Interviewer: The target is a putative nickel-responsive regulator from bacteria: MDEVQRFGISMPKKLLEAFDGLIAQQGYDNRSEAIRDMVRDCLLQRQWELPDGEVVGTLTIVYDHHTRGIEARLVDIQHDYGGQIRCTTHVHLDYDNCIEVMVVQGQGDEVRRLADTIISLRGVKHGQLTCTGVVALIGQQSEHTHHHDHDHTHHD

The starting binder is: MILVFKLIFFYRDREYIPVTRVNIPDRDRDRDRDRDRELAVAALLGFFRALGLDFGNVDLDELIDKLRSDPDFRGVRVYVSLEDR

In silico complex, binder last:
Amino acid sequence: MDEVQRFGISMPKKLLEAFDGLIAQQGYDNRSEAIRDMVRDCLLQRQWELPDGEVVGTLTIVYDHHTRGIEARLVDIQHDYGGQIRCTTHVHLDYDNCIEVMVVQGQGDEVRRLADTIISLRGVKHGQLTCTGVVALIGQQSEHTHHHDHDHTHHD
Amino acid sequence: MILVFKLIFFYRDREYIPVTRVNIPDRDRDRDRDRDRELAVAALLGFFRALGLDFGNVDLDELIDKLRSDPDFRGVRVYVSLEDR
Repeated sequence: MDEVQRFGISMPKKLLEAFDGLIAQQGYDNRSEAIRDMVRDCLLQRQWELPDGEVVGTLTIVYDHHTRGIEARLVDIQHDYGGQIRCTTHVHLDYDNCIEVMVVQGQGDEVRRLADTIISLRGVKHGQLTCTGVVALIGQQSEHTHHHDHDHTHHD
Repeated sequence: MILVFKLIFFYRDREYIPVTRVNIPDRDRDRDRDRDRELAVAALLGFFRALGLDFGNVDLDELIDKLRSDPDFRGVRVYVSLEDR
């Protein structure tokens, strides 16, 4: 049973008008939908700001694969990383560019240092670190553990 | 051991072949296969966001279903293999 709680918010008029304009451009149908997404994002950021806990992040870069030695440097940096590279997705985007997405796990300061080091490399045109998957993993916990390890058939 | 997930599709007449590699640690995990899929989805969602696409919070089956039902995507194929390395 999904329980929904309702609450109200007051805002300066001009701020609310700007908010309504922004979320309409983003394709939201209503304020509640947009606010729920913003709250989820904020919770992910809060976990990221607590470096004493495990953090799972997604580092996405676009790089020029013709830059001399860039792929060897990326490998070296990842090997020096104190945490884990859980998963990568590599896509050859066009003649010059590759996208690399790295799902990384580790202490928040180590993950930030990894991202800063990679993004600063010559040949990396764009990079973004987001804290994704942590809130989703928490939200999927009960469904994930109960359905597939059916051996918790306890009284059957 | 490495789980390799190869996705092939055309999006707006351009072919994309994201190759996703999930590192499976030495610890044996029956439940880790579900987590392996979650990691692959996280990486793929990162790639789709780089294309300007946001599929929200989905699992692997939901992602593939969305791709196959979307008229902007054609020829969606999925291959999964394991590599001992």

Designer: Every complex here is modelled, so structures and binding outcomes alike are predictions, not measurements.

Interviewer: The first variant combines Arg14Met, Thr20Ala and Asp34Glu. The binder's Arg14 hydrogen-bonds to the backbone of target Leu93, and its Thr20 to target Thr89, while Asp34 has no steady partner. Does binding survive intact?

Designer: No, it is predicted to weaken sharply, with no reliable pose. Alanine removes both the hydroxyl and the branching that suits a strand, a plausible cause, though the mutations can't be separated.

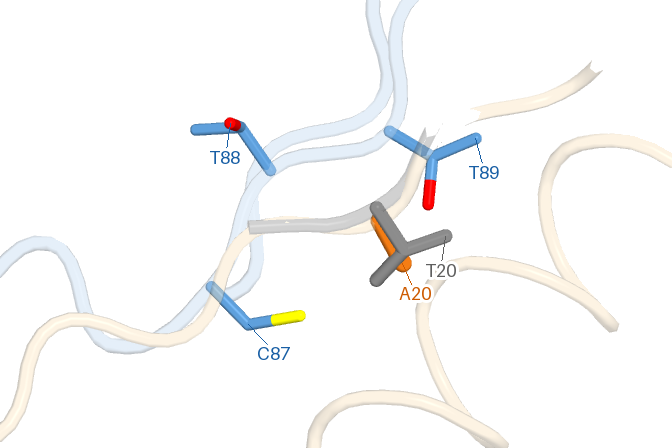
Thr20Ala near target Thr89, overlaid on the earlier pose, with the old side chain gray, the new one orange and target residues blue. Throughout, dashed lines are the polar contacts of just the one model drawn; the description keeps to bonds found in a majority of the models.

Interviewer: Next are Tyr16Gln and Thr20Lys, again on the starting design. Tyr16 grazes target Val91 and Leu93 from the same strand as Thr20. Is affinity likely to rise or fall?

Designer: It is likely to fall a long way. No convincing complex forms. Glutamine offers little to those nonpolar neighbors, and lysine may be too long and charged for the spot beside target Thr89.

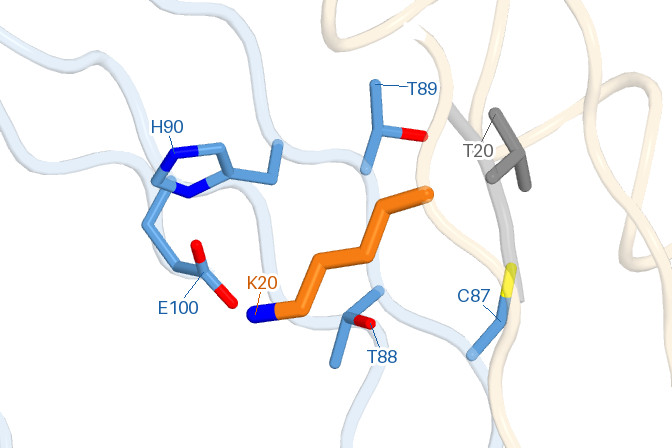
Thr20Lys overlaid on the earlier pose, near target Thr89 and Glu100.

Interviewer: Take Pro18Gly, Arg21Glu and Ala43Glu. Pro18 rests on target Val91, Arg21 pairs backbones with target Thr88, and helix residue Ala43 brushes target Cys87, Thr89, Val101 and Val103. Is this variant worse than the incumbent?

Designer: Yes, far worse in the prediction, and its placement is uncertain. Glycine may loosen the strand, and Glu43 would push a charge against a largely nonpolar patch.

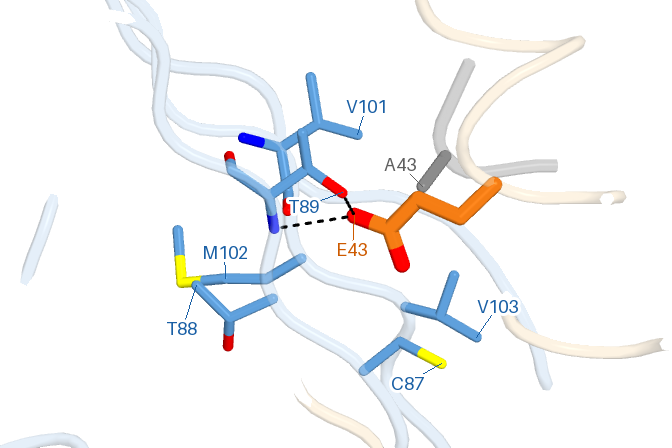
Ala43Glu with target Cys87, Thr89, Val101 and Val103.

Interviewer: Asn23 makes a backbone hydrogen bond with target Arg86, and Leu39 lies against target Arg86 and Cys87. Do Asn23Ser, Leu39Ile and Ala43Leu reduce affinity?

Designer: Yes, predicted affinity drops steeply, with no dependable pose. Leucine is uncharged, so position 43 may simply lack room. Isoleucine's branching near the backbone could also suit the helix less well.

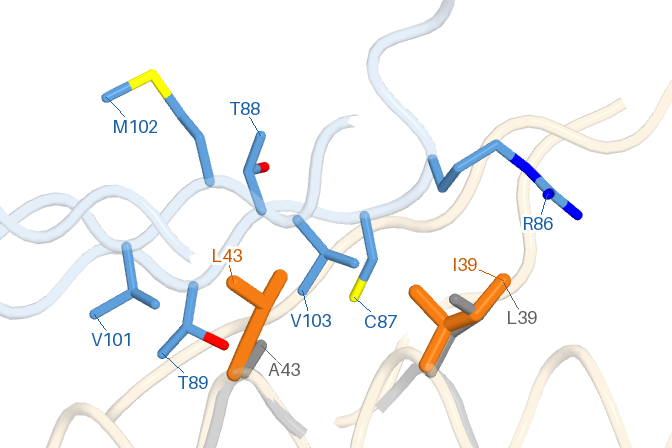
Ala43Leu and Leu39Ile overlaid on the earlier pose, beside target Arg86, Cys87 and Val103.

Interviewer: Are Arg14Glu, Arg31Lys and Asp34Glu likely to hurt? Arg14 has its bond to target Leu93, loop residue Arg31 just reaches target His144, and Asp34 is free.

Designer: No, the interaction probably stays about the same, so the incumbent stands. None of the new residues holds a steady contact. The Leu93 bond looks dispensable, which makes Thr20Ala the stronger suspect in the first variant.

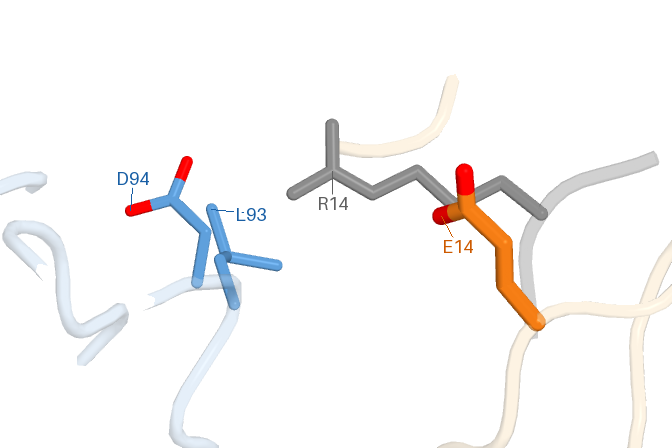
Arg14Glu beside target Leu93 and Asp94.

Interviewer: Now Asn23Gln, Arg49His and Ala50Ile. Asn23 pairs with target Arg86, Arg49 has no lasting contact, and Ala50 skims target Thr60 and Ile99. True or false: binding changes very little.

Designer: True, as modelled, and they aren't kept. Gln23 retains the backbone bond and leans on Arg86, His49 hydrogen-bonds to target Gln128, and Ile50 settles against target Thr60, Val62 and Ile99. The contacts don't explain why this brings no gain.

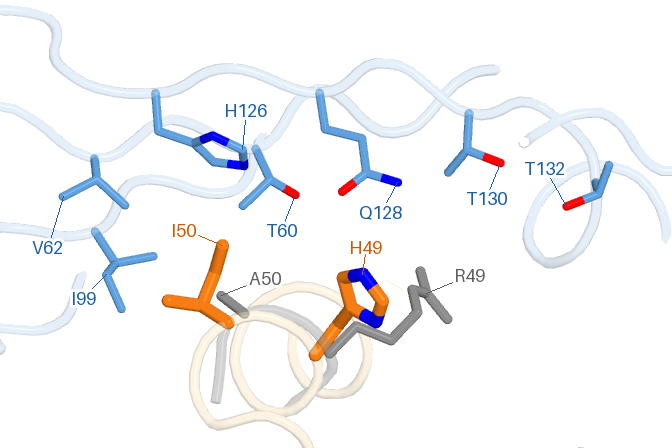
Ala50Ile and Arg49His with target Thr60, Val62, Ile99 and Gln128.

Interviewer: The helix's Phe47 sits against target Val91 and Ile99. Does binding survive Phe47Tyr together with Asn23Asp, at the position paired with target Arg86?

Designer: No, it is expected to weaken greatly, and the binder finds no clear placement. Tyrosine's hydroxyl may be costly to bury among nonpolar side chains, though Asp23 could contribute.

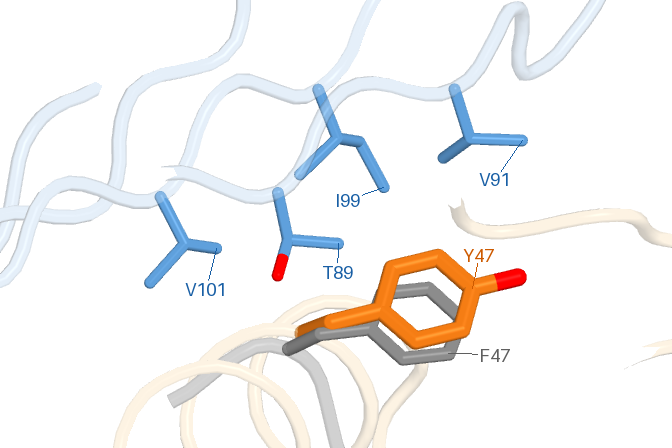
Phe47Tyr among target Thr89, Val91, Ile99 and Val101.

Interviewer: Assess Leu44Phe with Phe47Leu. Leu44 only grazes target Thr89, while Phe47 covers target Val91 and Ile99. Is affinity gained or lost?

Designer: It is likely lost, though less drastically. Phe44 presses on Thr89, Leu47 meets all three of those target residues, and binder Tyr16 closes onto Val91. Contacts alone don't account for the loss; perhaps the original shapes fit better.

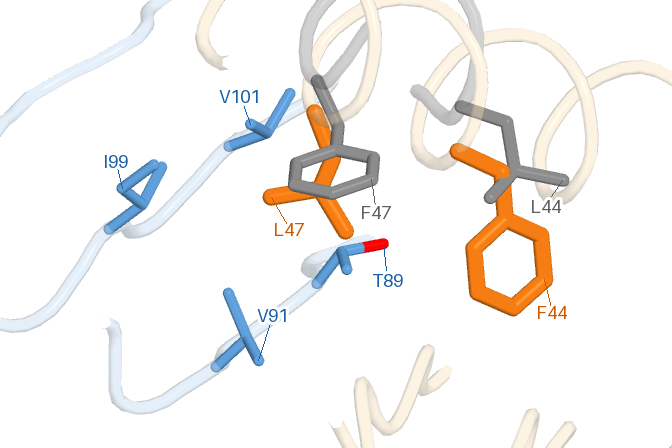
Phe47Leu and Leu44Phe with target Thr89, Val91 and Ile99.

Interviewer: Val19 and Arg21 pair backbones with target His90 and Thr88, and Leu39 contacts target Arg86 and Cys87. Is a variant with Val19Ala, Arg21Gln and Leu39Arg worse than the incumbent?

Designer: Yes, it is predicted to be much worse, without a trustworthy pose. Arg39 would bring positive charge beside Arg86, and alanine favors a strand less than valine does. Either could matter, as could Gln21.

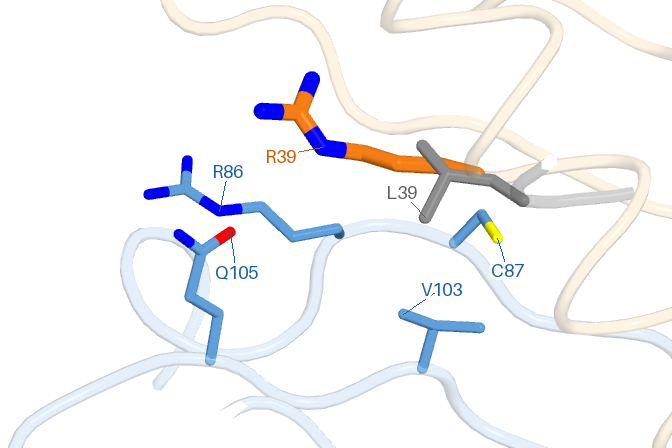
Leu39Arg near target Arg86, Cys87 and Val103.

Interviewer: Binder Arg35 lies near the like charge of target Arg86, and Asp34 has no regular partner. Do Asp34Asn and Arg35Asn reduce affinity?

Designer: No, they leave predicted affinity about as it is, and the incumbent remains. Asn35 lightly touches target Arg86 and Ile138, while Asn34 stays free. The charge pairing apparently costs little.

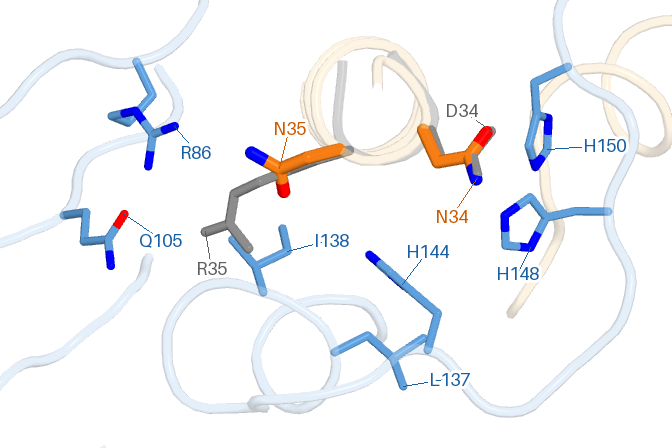
Arg35Asn and Asp34Asn with target Arg86 and Ile138.

Interviewer: Pro18 rests on target Val91, and Asn23 bonds to the backbone of target Arg86. Are Pro18Ala and Asn23Pro likely to hurt?

Designer: No, they should actually help, and this becomes the incumbent. Ala18 brushes target Thr89, His90 and Val91; Pro23 gives up the hydrogen bond and grazes target Arg86 and Cys87. The contacts don't explain the gain. Possibly alanine relaxes the strand without glycine's floppiness, or proline stiffens its end.

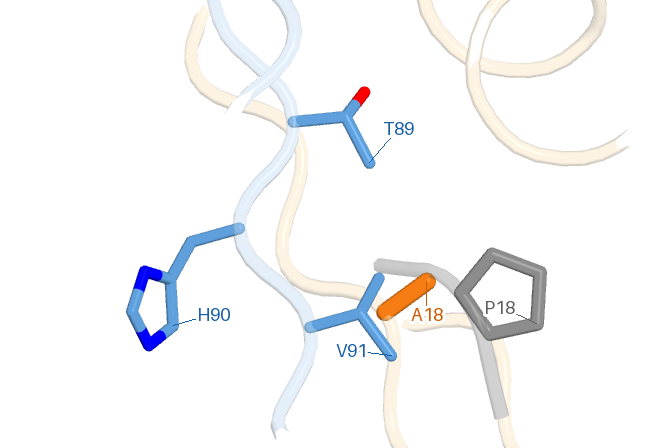
Pro18Ala beside target Thr89, His90 and Val91.

Interviewer: On that incumbent come Arg21Gly, Asp32Ser and Phe47Tyr. Arg21 pairs with target Thr88, the loop's Asp32 has no steady contact, and Phe47 meets target Val91 and Ile99. True or false: binding changes very little.

Designer: False; modelled binding deteriorates badly, and no pose is secure. Glycine may destabilize the paired strand, and Tyr47 again puts a hydroxyl in a nonpolar spot.

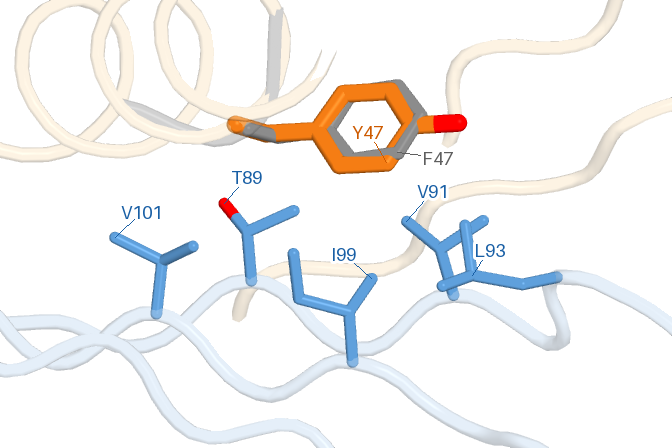
Phe47Tyr overlaid on the earlier pose, near target Val91, Leu93 and Ile99.

Interviewer: Tyr16 skims target Val91 and Leu93, and Ala43 lies lightly over target Cys87, Thr88, Thr89, Val101 and Val103. Does binding survive Tyr16Trp and Ala43Trp?

Designer: No, it is predicted to weaken severely, with no credible complex. Like glutamate and leucine, tryptophan at 43 probably holds the helix off the target's sheet, although Trp16 may share the blame.

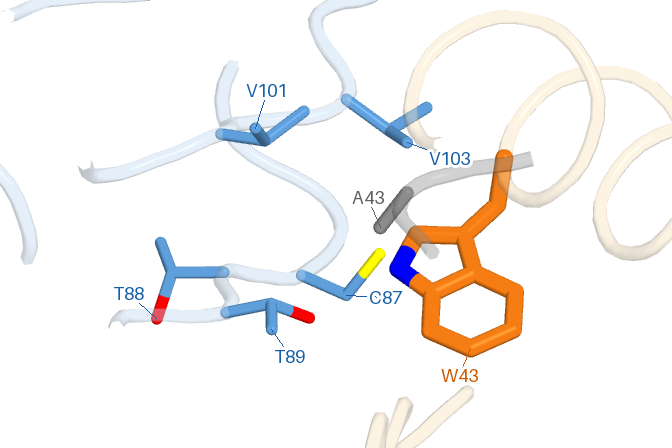
Ala43Trp with target Cys87, Thr89, Val101 and Val103.

Interviewer: Assess Ile17Phe, Ala42Glu and Leu44Phe. The old residues all touch lightly: Ile17 on target His90, Val91 and His92, Ala42 on target Thr58 and Val103, and Leu44 on target Thr89. Gain or loss?

Designer: A large loss is likely. Phe17 grazes His90 and Val91, Glu42 lies on Val103 and hydrogen-bonds to target Thr132, and both Phe44 and binder Thr20 press on Thr89. But binder Leu39 loses its packing against target Cys87 and Ile138, suggesting the added bulk shifts the helix.

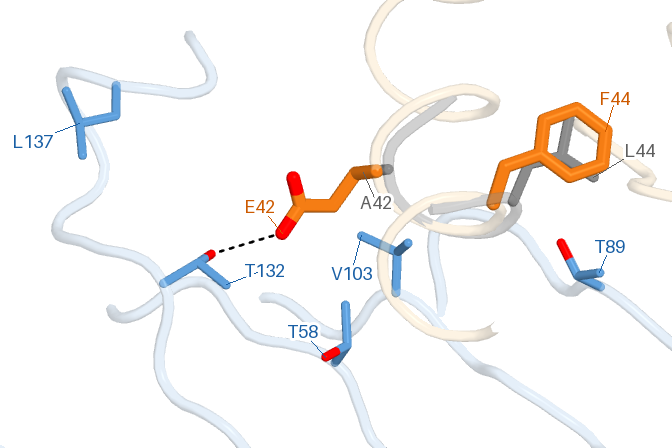
Ala42Glu and Leu44Phe with target Thr89, Val103 and Thr132.

Interviewer: Consider Tyr16Leu, Ala42Ile and Gly46Ala. Tyr16 brushes target Val91 and Leu93, Ala42 target Thr58 and Val103, and Gly46 target Val101. Is this worse than the incumbent?

Designer: No, it is predicted to be better, and it takes over as incumbent. Leu16 now packs against Val91, Ile42 against Val103, and Ala46 against Thr58. Moderate nonpolar side chains seem to fill gaps, and alanine should steady the helix, but the credit belongs to the set.

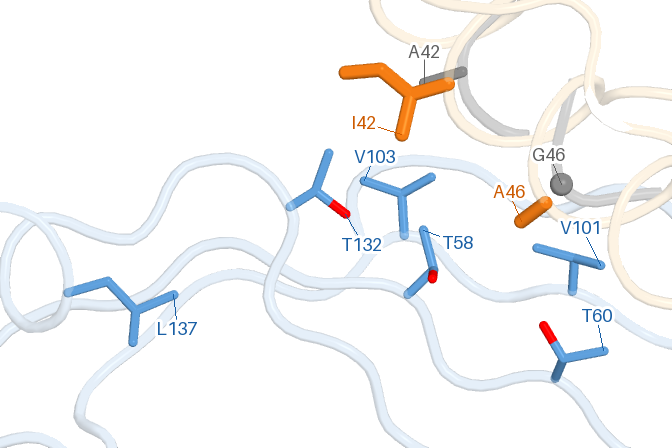
Ala42Ile and Gly46Ala with target Thr58, Val101 and Val103.

Interviewer: Thr20 hydrogen-bonds to target Thr89, Glu38 has no stable contact, and Ala43 grazes target Cys87, Thr89, Val101 and Val103. Do Thr20Val, Glu38Lys and Ala43Ser reduce affinity?

Designer: No, computed affinity is about level, so they aren't adopted. Val20 rests on Thr89, Ser43 hydrogen-bonds to its side chain and backbone, and Lys38 stays free. Threonine's branched shape may matter more than its hydroxyl, unless Ser43 is compensating.

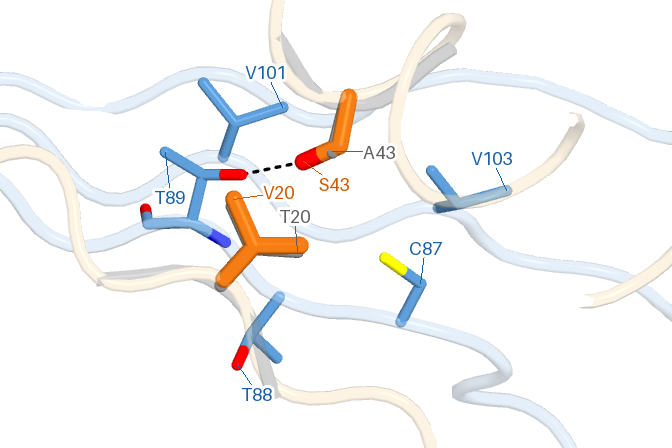
Ala43Ser and Thr20Val around target Thr89.

Interviewer: Is Ile17Thr with Ala43Ser likely to hurt? Ile17 skims target His90, Val91 and His92, and Ala43 has those same light contacts.

Designer: No, the interaction probably stays much the same, and the incumbent holds. Thr17 keeps the light contacts, Ser43 bonds to target Thr89, and binder Arg35 is no longer close to target Arg86. Serine seems small enough for position 43.

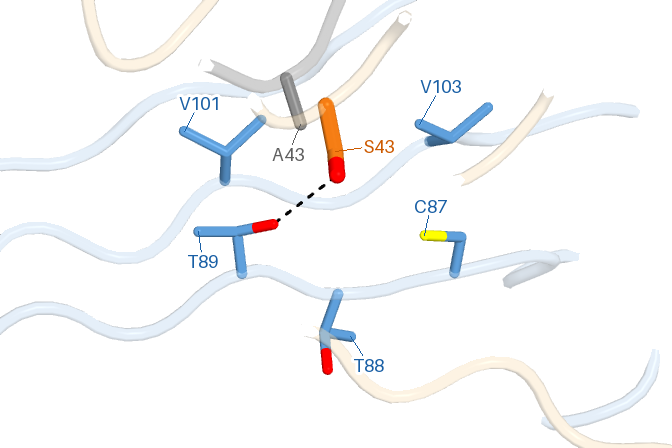
Ala43Ser with target Cys87, Thr89 and Val101.

Interviewer: Val22 lies on target Cys87, and Leu39 on target Arg86 and Cys87. True or false: Val22Trp with Leu39Val changes binding very little.

Designer: False; predicted binding deteriorates. Trp22 still meets Cys87, and Val39 keeps both partners and adds target Val103, so lost contacts aren't the explanation. Tryptophan may crowd the site, or valine may suit the helix poorly.

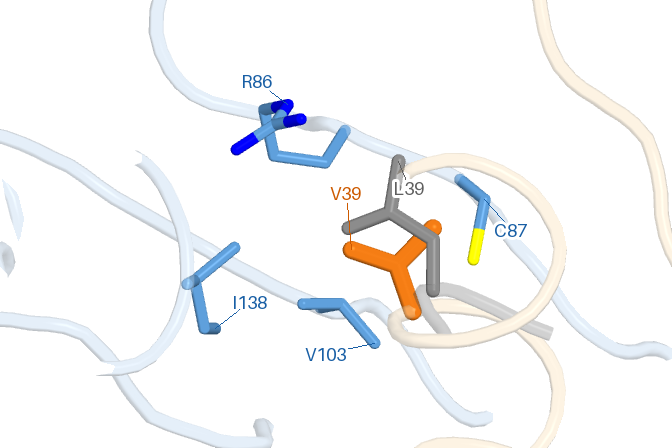
Leu39Val with target Arg86, Cys87 and Val103.

Interviewer: Which design comes out best overall?

Designer: The one carrying Tyr16Leu, Pro18Ala, Asn23Pro, Ala42Ile and Gly46Ala. It has a confidently modelled interface and is predicted to bind better than the start: MILVFKLIFFYRDRELIAVTRVPIPDRDRDRDRDRDRELAVIALLAFFRALGLDFGNVDLDELIDKLRSDPDFRGVRVYVSLEDR

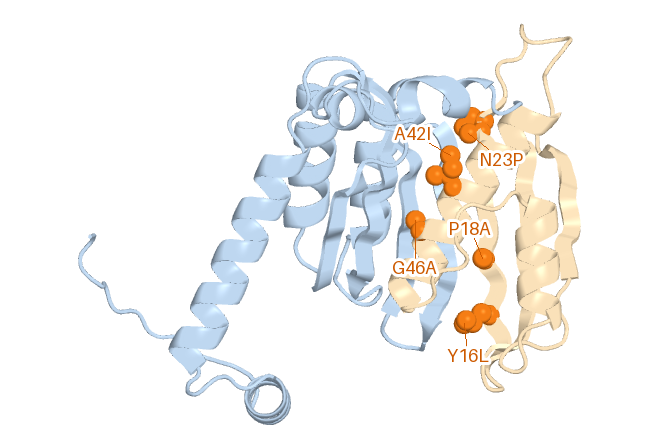
The whole final complex, target pale blue and binder pale orange, with side chains that differ from the start as orange spheres.

Interviewer: What does this target want from a binder?

Designer: The predictions favor a strand paired along the target's sheet and a helix lying across its face. On the strand, binder Val19 and Arg21 make backbone bonds to target His90 and Thr88. Position 20 seems to want a small branched residue, threonine or valine, against target Thr89. Val22 covers target Cys87, Leu16 covers target Val91, and Ala18 with Pro23 is favored as a pair.

On the helix, the predictions favor nonpolar side chains of the right size: Leu39 on target Arg86 and Cys87, Ile42 on target Val103, Ala46 on target Thr58, and Phe47 on target Val91 and Ile99. Position 43 should stay as small as alanine or serine.

They disfavor bulk at 43, tyrosine at 47, phenylalanine at 44, glycine in the strand, and replacing Arg21 or Leu39, though each was seen only alongside other mutations. Changing charges at peripheral positions such as 34, 35 and 38 appears to offer little, and extra contacts alone don't ensure better predicted binding.